User: How does a small binder cover an exposed aromatic patch bordered by charged side chains? The target is an acetyltransferase, and the starting design is an 81-residue minibinder.

Target: MSIFETPALALSDVLSVNVRWYRFWLADARAESPRIADATSTPDEMPDDARYYLTRDGQSGFGVAADGTLIGLFSRVKGRGASLVQAAIDRGAVSLDCFDGFLPGYYAGFGFQETERVANWTPGGPDVVFMSLRV

Starting binder: RRRVRDDVRSLLDRIRRRFGFRFSARLWLEEDGRSATMRIIITNEDPDNALDASDLSIIHIFVAARLNQAYPNSSLEIIAR

Predicted complex (target, then binder):
């Protein structure tokens, strides 16, 4: 039997879903986690023409906008970040934006490179960092 | 008392409320050692607004994932009427 039946592969196995199911689980995650709520757009703000993905347990997900932007990445389960970002790249994500701090260095580990940086509209807030894969 | 049955009941209730479906659901959980069989009968209360095949398929996936967490050797049957 293949060793590829590890729990990590099962957790990274994402389903292409209709936006309404993505919105359902995103709403659930935001209601339970202030951190997720602060870091993600509301379900109604997620565009209809993006492609959406969820893990089989509904606890993690993301979207890939028509232009290749990674959007709405969330996870209620610790330790899934790397698998989810890789799954998003496999599904066509080529760019993203995030607040300055931990995240730009984290995404650099996947090959994203900073392309633009703009000041937060709130004085004293972290810059908004835009990043793209070189390939 | 099995937490997995309560969790699945809760999930189905949240789905019903979020999407405005009008159905009732009856759940059974039968255990046999490390394995379990869950059967769910969904009864549509509004024939013009029934869960469609794609909805049932994805609900099956979400429920099976929760059941498998509790019982690695599990099976799930969902019947819609």
């Amino acid at each position: 039997m293949s060793i590829f039946e590890t729990p990590a592969l099962a957790l990274s196995d994402v389903l292409s879903v209709n936006v309404r199911w993505y919105r359902f689980w995103l709403a659930d995650a935001r209601a339970e986690s202030p951190r997720i709520a602060d870091a993600t757009s509301t379900p109604d703000e997620m565009p209809d023409d993006a492609r959406y993905y969820l893990t089989r347990d509904g606890q993690s997900g993301f979207g890939v906008a028509a232009d290749g932007t990674l959007i709405g990445l969330f996870s209620r389960v610790k330790g899934r970040g790397a698998s989810l970002v890789q799954a998003a790249i496999d599904r066509g994500a080529v760019s993203l934006d995030c607040f300055d701090g931990f995240l730009p260095g984290y995404y650099a580990g996947f090959g994203f490179q900073e392309t633009e940086r703009v000041a937060n509209w709130t004085p004293g807030g972290p810059d908004v960092v835009f990043m793209s894969l070189r390939v | 008392r099995r937490r997995v049955r309560d969790d699945v009941r809760s999930l189905l209730d949240r789905i019903r409320r979020r999407f405005g479906f009008r159905f009732s659901a009856r759940l059974w959980l039968e255990e046999d050692g490390r394995s379990a069989t869950m059967r769910i009968i969904i009864t549509n209360e509004d024939p013009d607004n029934a869960l469609d095949a794609s909805d049932l398929s994805i609900i099956h996936i979400f429920v099976a994932a929760r059941l498998n967490q509790a019982y690695p050797n599990s099976s799930l049957e969902i019947i819609a009427r």

Advisor: It has to bury the rings while leaving the charges paired or in water. Every structure and binding outcome here is a computed prediction, and none is measured in an experiment.

The binder's first helix lays L11, I15 and F19 across target W21, F24 and W25, while its R14 pairs with target D28. From the second helix, I58, I59 and F62 meet target W21, D55 pairs with target R20, and I61 and A65 reach the loop around target R56. Each mutant is compared with the template, the best design so far.

User: Is D52->G, in a binder loop, harmful or helpful?

Advisor: Very harmful, by the prediction. Neither residue holds a steady contact with the target. Elsewhere, binder D55 gains a hydrogen bond to target N18, but binder F19, F62 and A65 lose their packing against target F24, L54 and D57, respectively. Glycine may make the loop too flexible.

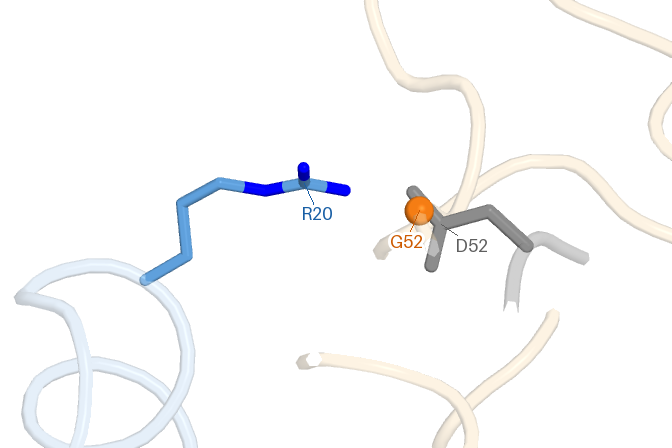
D52->G near target R20, with the old side chain in gray, the new residue in orange and the target in blue. Dashes in these pictures mark polar contacts in a single prediction; the discussion ignores those that don't recur across predictions.

User: Is L11->Y with I58->V harmful or helpful to the complex?

Advisor: Harmful, and predicted to be severely so. In the template, L11 rests against target F24 and W25, and I58 against target V17 and W21. The mutant has no reliable placement. Tyrosine may crowd the rings or valine may leave a gap, but the effects cannot be separated.

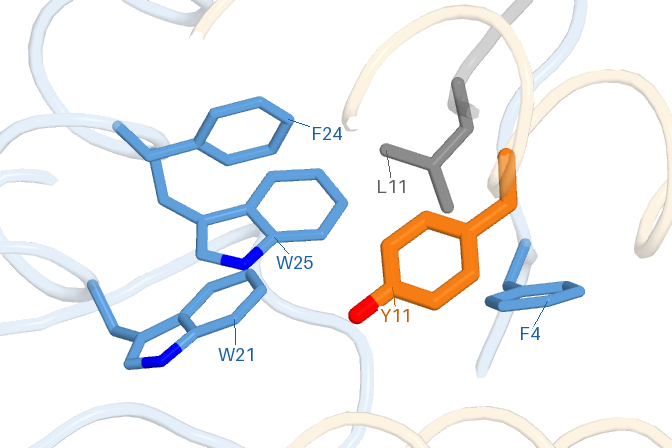
L11->Y with target F4, W21, F24 and W25.

User: How does L51->P compare with the template?

Advisor: It is expected to underperform by a wide margin. This binder loop position has no lasting target contact with either side chain, so the contacts offer no explanation. Proline might restrict the loop's shape.

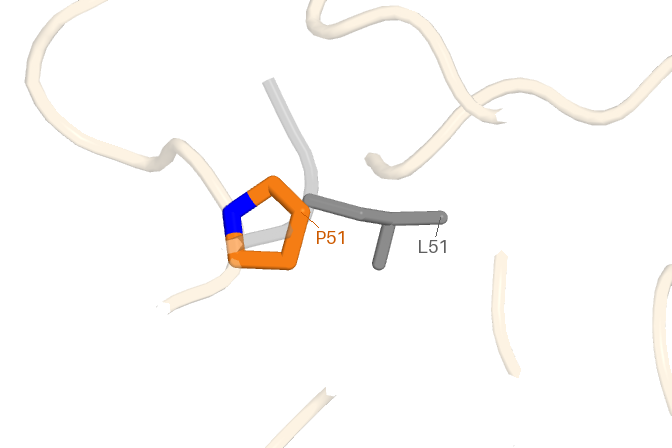
L51->P, with no target residue close enough to draw.

User: What does F19->L with A65->G do to binding?

Advisor: Predicted binding becomes much weaker. Binder F19 lies against target R20, W21 and F24, and binder A65 against target R56 and D57, but the mutant cannot be positioned with confidence. Both replacements remove packing surface, and glycine can loosen a helix. This pair alone cannot show which matters.

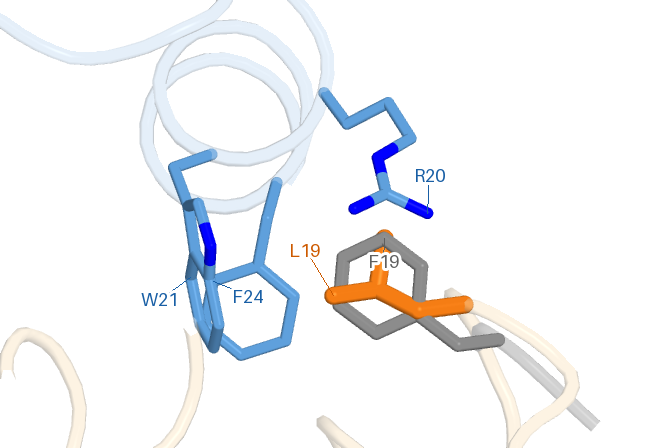
F19->L with target R20, W21 and F24.

User: Is R17->E an upgrade over the template?

Advisor: Yes, a predicted upgrade, and this mutant becomes the template. Position 17, in the binder's first helix, has no steady target contact before or after. The contacts leave the gain unexplained, though glutamate may ease repulsion in this arginine-rich helix.

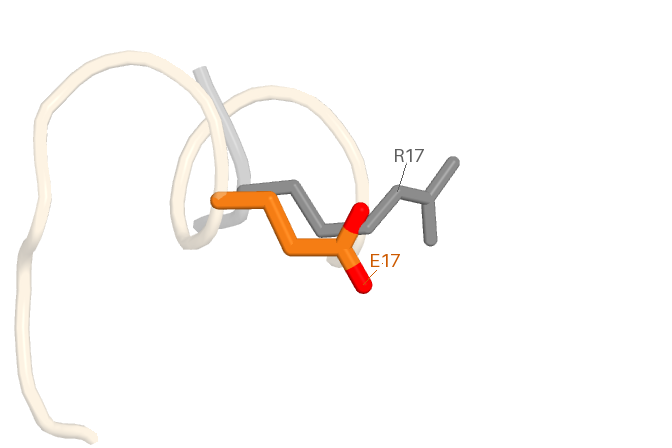
R17->E, with no target residue near enough to show.

User: Is A65->P predicted to strengthen or weaken binding?

Advisor: Predicted to weaken it greatly. In the current template, A65 sits against target D57, whereas the mutant finds no dependable fit. Proline lacks the backbone hydrogen that a helix needs, so it probably distorts the second helix.

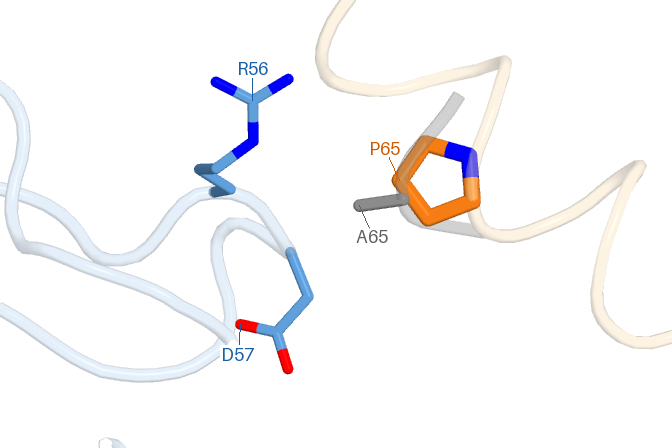
A65->P with target R56 and D57.

User: Is L11->H with D55->L harmful or helpful?

Advisor: Very harmful, according to the prediction. Binder L11 covers target F24 and W25, while binder D55 forms a salt bridge with target R20 and touches target W21. The mutant's placement is uncertain. It puts a polar ring at a nonpolar contact and removes a charge partner, and either could be costly.

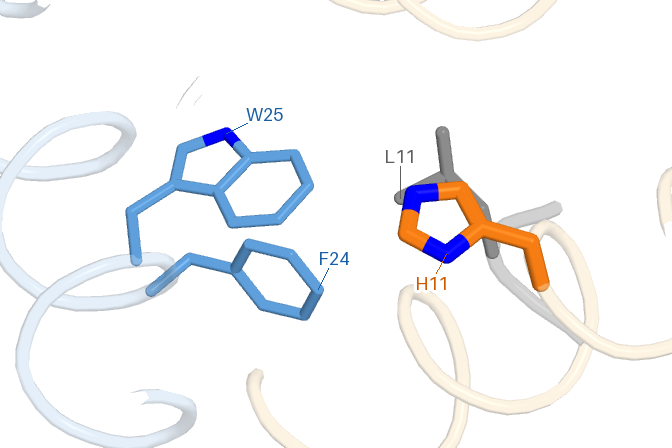
L11->H with target F24 and W25.

User: Does E31->A with I58->L harm or help the complex?

Advisor: It is predicted to help, and both replacements enter the template. Binder position 31, in the first strand, makes no steady target contact either way. Binder L58 meets target V17 and W21 as isoleucine does, while binder D55 stops packing against that tryptophan. Leucine may suit the helix better, but neither replacement is tested alone.

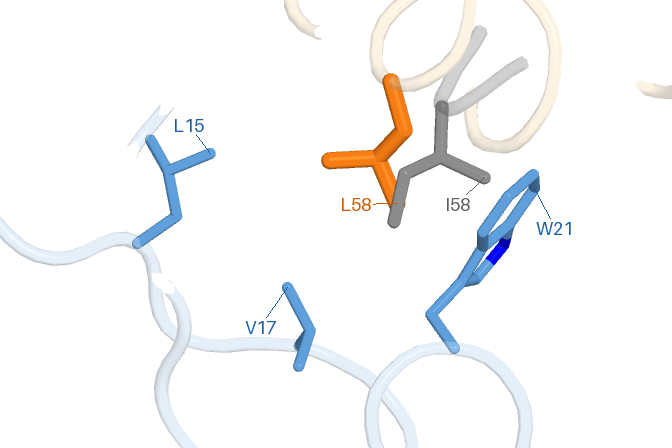
I58->L with target L15, V17 and W21.

User: How does F19->L alone compare with the template?

Advisor: It is expected to roughly match the template, which stays unchanged. Leucine keeps the packing against target R20, W21 and F24 and adds a backbone hydrogen bond to R20. Meanwhile, binder R18 loses a hydrogen bond to the backbone of target F24, and binder D55 loses its salt bridge. A ring seems unnecessary here, which casts suspicion on A65->G in the earlier pair, although the template differs.

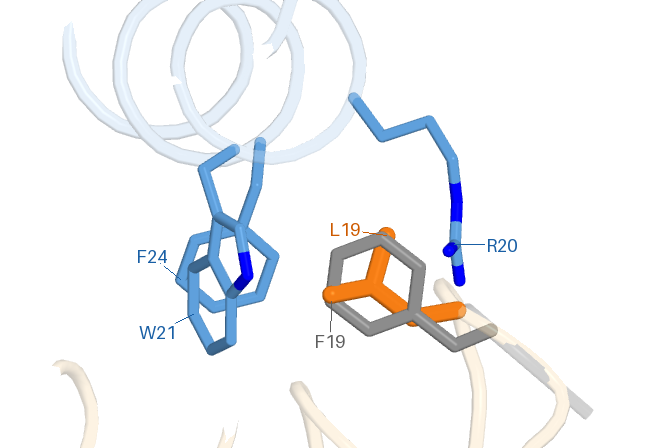
F19->L beside target R20, W21 and F24.

User: What consequence do R34->H, D55->N, F62->Y and A65->Y have together?

Advisor: Modelled binding becomes far weaker, and the binder shifts on the target. Its loop position 34 remains without a steady contact. Binder N55 keeps the hydrogen bond to target W21 but cannot form the salt bridge with target R20. Binder Y62 trades target R56 and G58 for F24. Binder Y65 leaves target D57 for W25, Q59 and R76, with a hydrogen bond to target E32.

Binder R66 now pairs with target D28, but binder R18 loses its salt bridge to that residue and its hydrogen bond to target F24, and binder L11 leaves target W25. The bulkier side chains may force the shift, though no single replacement can be blamed.

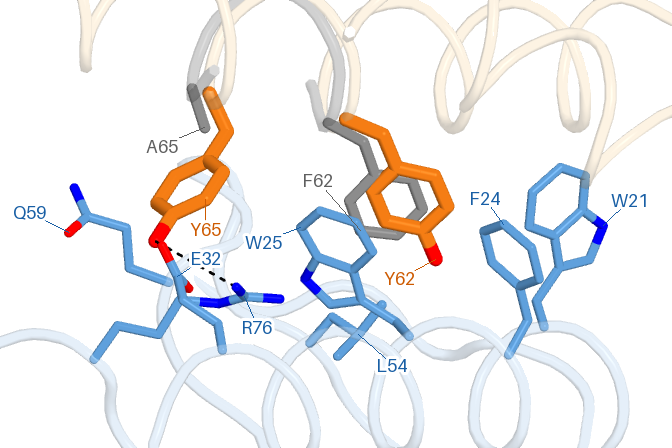
F62->Y and A65->Y, with the old binder laid onto the new pose, among target W21, F24, W25, E32, L54, Q59 and R76.

User: Is N49->F an upgrade for binding?

Advisor: No, it is a large predicted downgrade. Asparagine in this binder loop has no regular target partner, whereas phenylalanine leans on target R20. However, binder R18 loses its hydrogen bond to target F24 and its salt bridge with target D28. The added contact may pull the binder out of a better position.

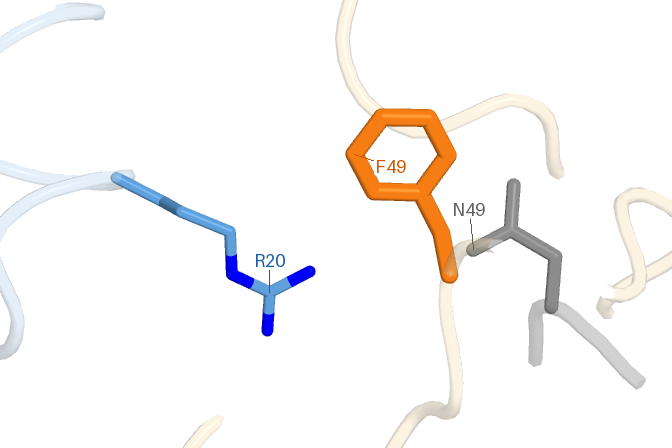
N49->F near target R20, with the old binder laid onto the new pose.

User: Is R3->T predicted to strengthen or weaken binding?

Advisor: Predicted to weaken it sharply. Neither side chain, early in the binder's first helix, steadily touches the target. Binder D55 gains a hydrogen bond to target N18, but binder R18 again loses its polar links to target F24 and D28. The effect appears indirect.

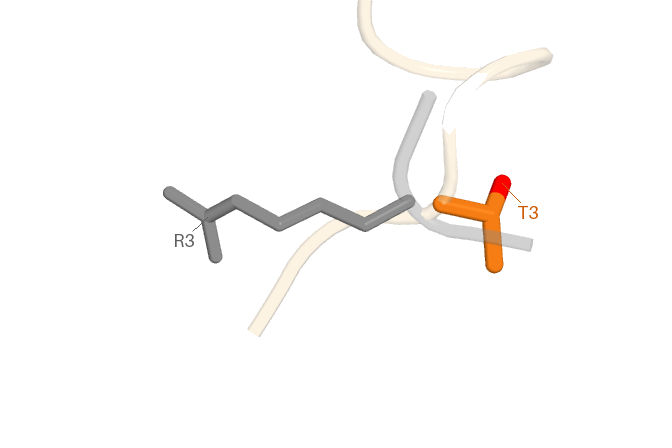
R3->T, with no target residue within drawing range.

User: Is D6->E harmful or helpful?

Advisor: Neither, apparently: predicted binding is about the same, and the template keeps D6. This first-helix position retains its charge and has no persistent target contact in either form.

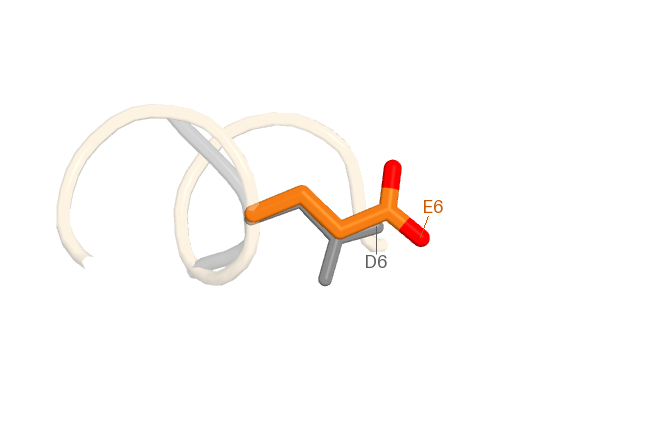
D6->E, with no target residue close enough to appear.

User: Is F62->W harmful or helpful to the complex?

Advisor: Harmful, with a large computed loss. Binder F62 fits among target W21, W25, L54, R56 and G58. Tryptophan keeps most of these partners but exchanges G58 for D57, and binder R18 loses its polar links to target F24 and D28. The larger ring may fit this hollow poorly.

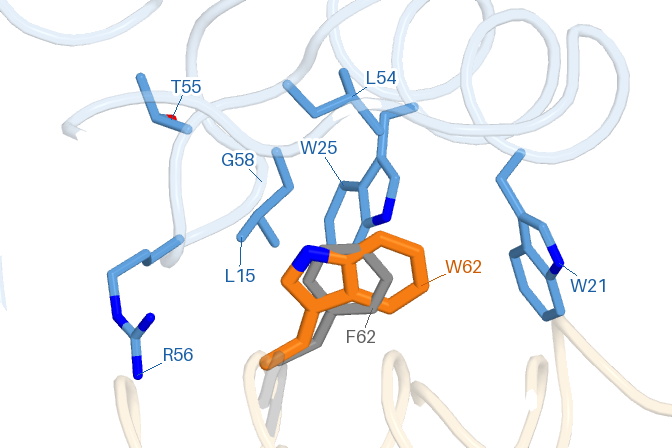
F62->W with target L15, W21, W25, L54, T55, R56 and G58.

User: How does the mutant with R2->M, F19->L, R26->E and D52->S compare with the template?

Advisor: It is expected to outperform the template, and all four replacements are carried forward. Binder L19 again keeps phenylalanine's partners, target R20, W21 and F24, and adds the backbone hydrogen bond to R20. Binder positions 2 in the first helix, 26 in the first strand and 52 in a loop have no steady target contact before or after.

Since F19->L alone is neutral, the gain may involve the others, perhaps through reduced positive charge. Serine's acceptance here also suggests that the trouble with D52->G lies in glycine more than in losing the acid.

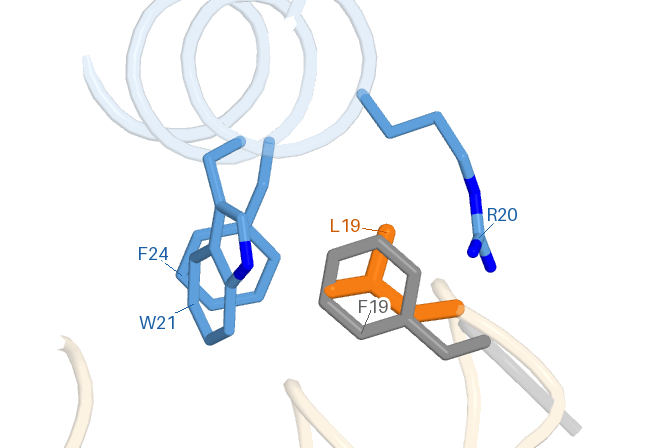
F19->L against target R20, W21 and F24.

User: What does F62->W do to binding on this template?

Advisor: Predicted binding becomes weaker, so F62 stays. Tryptophan again exchanges target G58 for D57. This time binder L19 loses its packing against target R20, while binder D55 gains some against target W21. A loss on both templates suggests that phenylalanine is the better size.

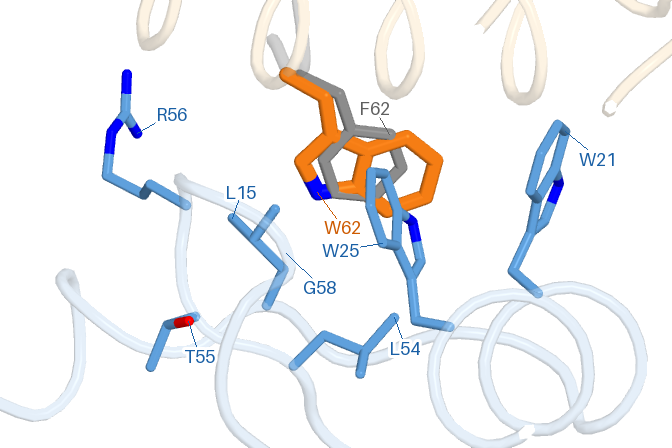
F62->W among target L15, W21, W25, L54, T55, R56 and G58.

User: Which design is best overall?

Advisor: The current template, which carries R2->M, R17->E, F19->L, R26->E, E31->A, D52->S and I58->L. It is predicted to bind far better than the starting design, and its interface is modelled with confidence.

Final binder: RMRVRDDVRSLLDRIRERLGFRFSAELWLEADGRSATMRIIITNEDPDNALSASDLSLIHIFVAARLNQAYPNSSLEIIAR

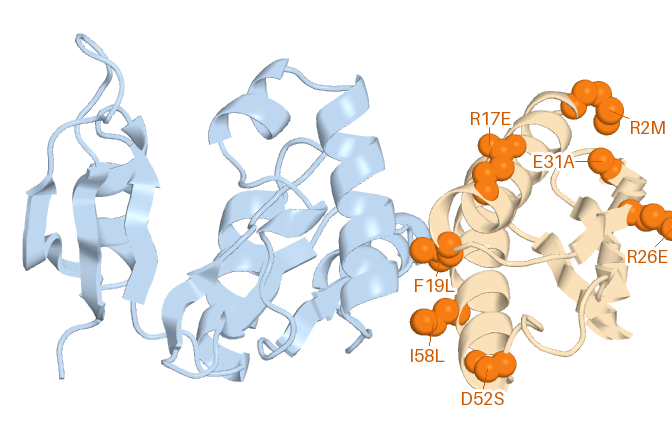
The whole final complex, with the target in pale blue, the binder in pale orange and side chains that differ from the start as orange spheres.

User: What does this target want from a binder?

Advisor: The predictions favor a nonpolar face, built from two helices, around target W21, F24 and W25. Binder L11, I15, L58 and I59 supply aliphatic packing, and position 19 accepts leucine or phenylalanine. Near the target loops, they favor binder I61 against target L15 and R56, phenylalanine at 62, and a small, helix-friendly alanine at 65.

At the rim, they favor binder R14 and R18 paired with target D28, and binder D55 hydrogen-bonded to target W21. The D55 salt bridge is absent from the final design, so it seems dispensable. Binder positions 14, 15, 18, 59 and 61 are never varied, so their roles rest on contacts alone.

The predictions disfavor tryptophan at binder position 62, proline at 51 or 65, glycine at 52 and phenylalanine at 49. Polar rings at 11 are suspect, though seen only alongside other replacements. Away from the interface, they favor removing positive charge only selectively: R17->E helps, whereas R3->T, like several other poor mutants, costs binder R18 its salt bridge with target D28.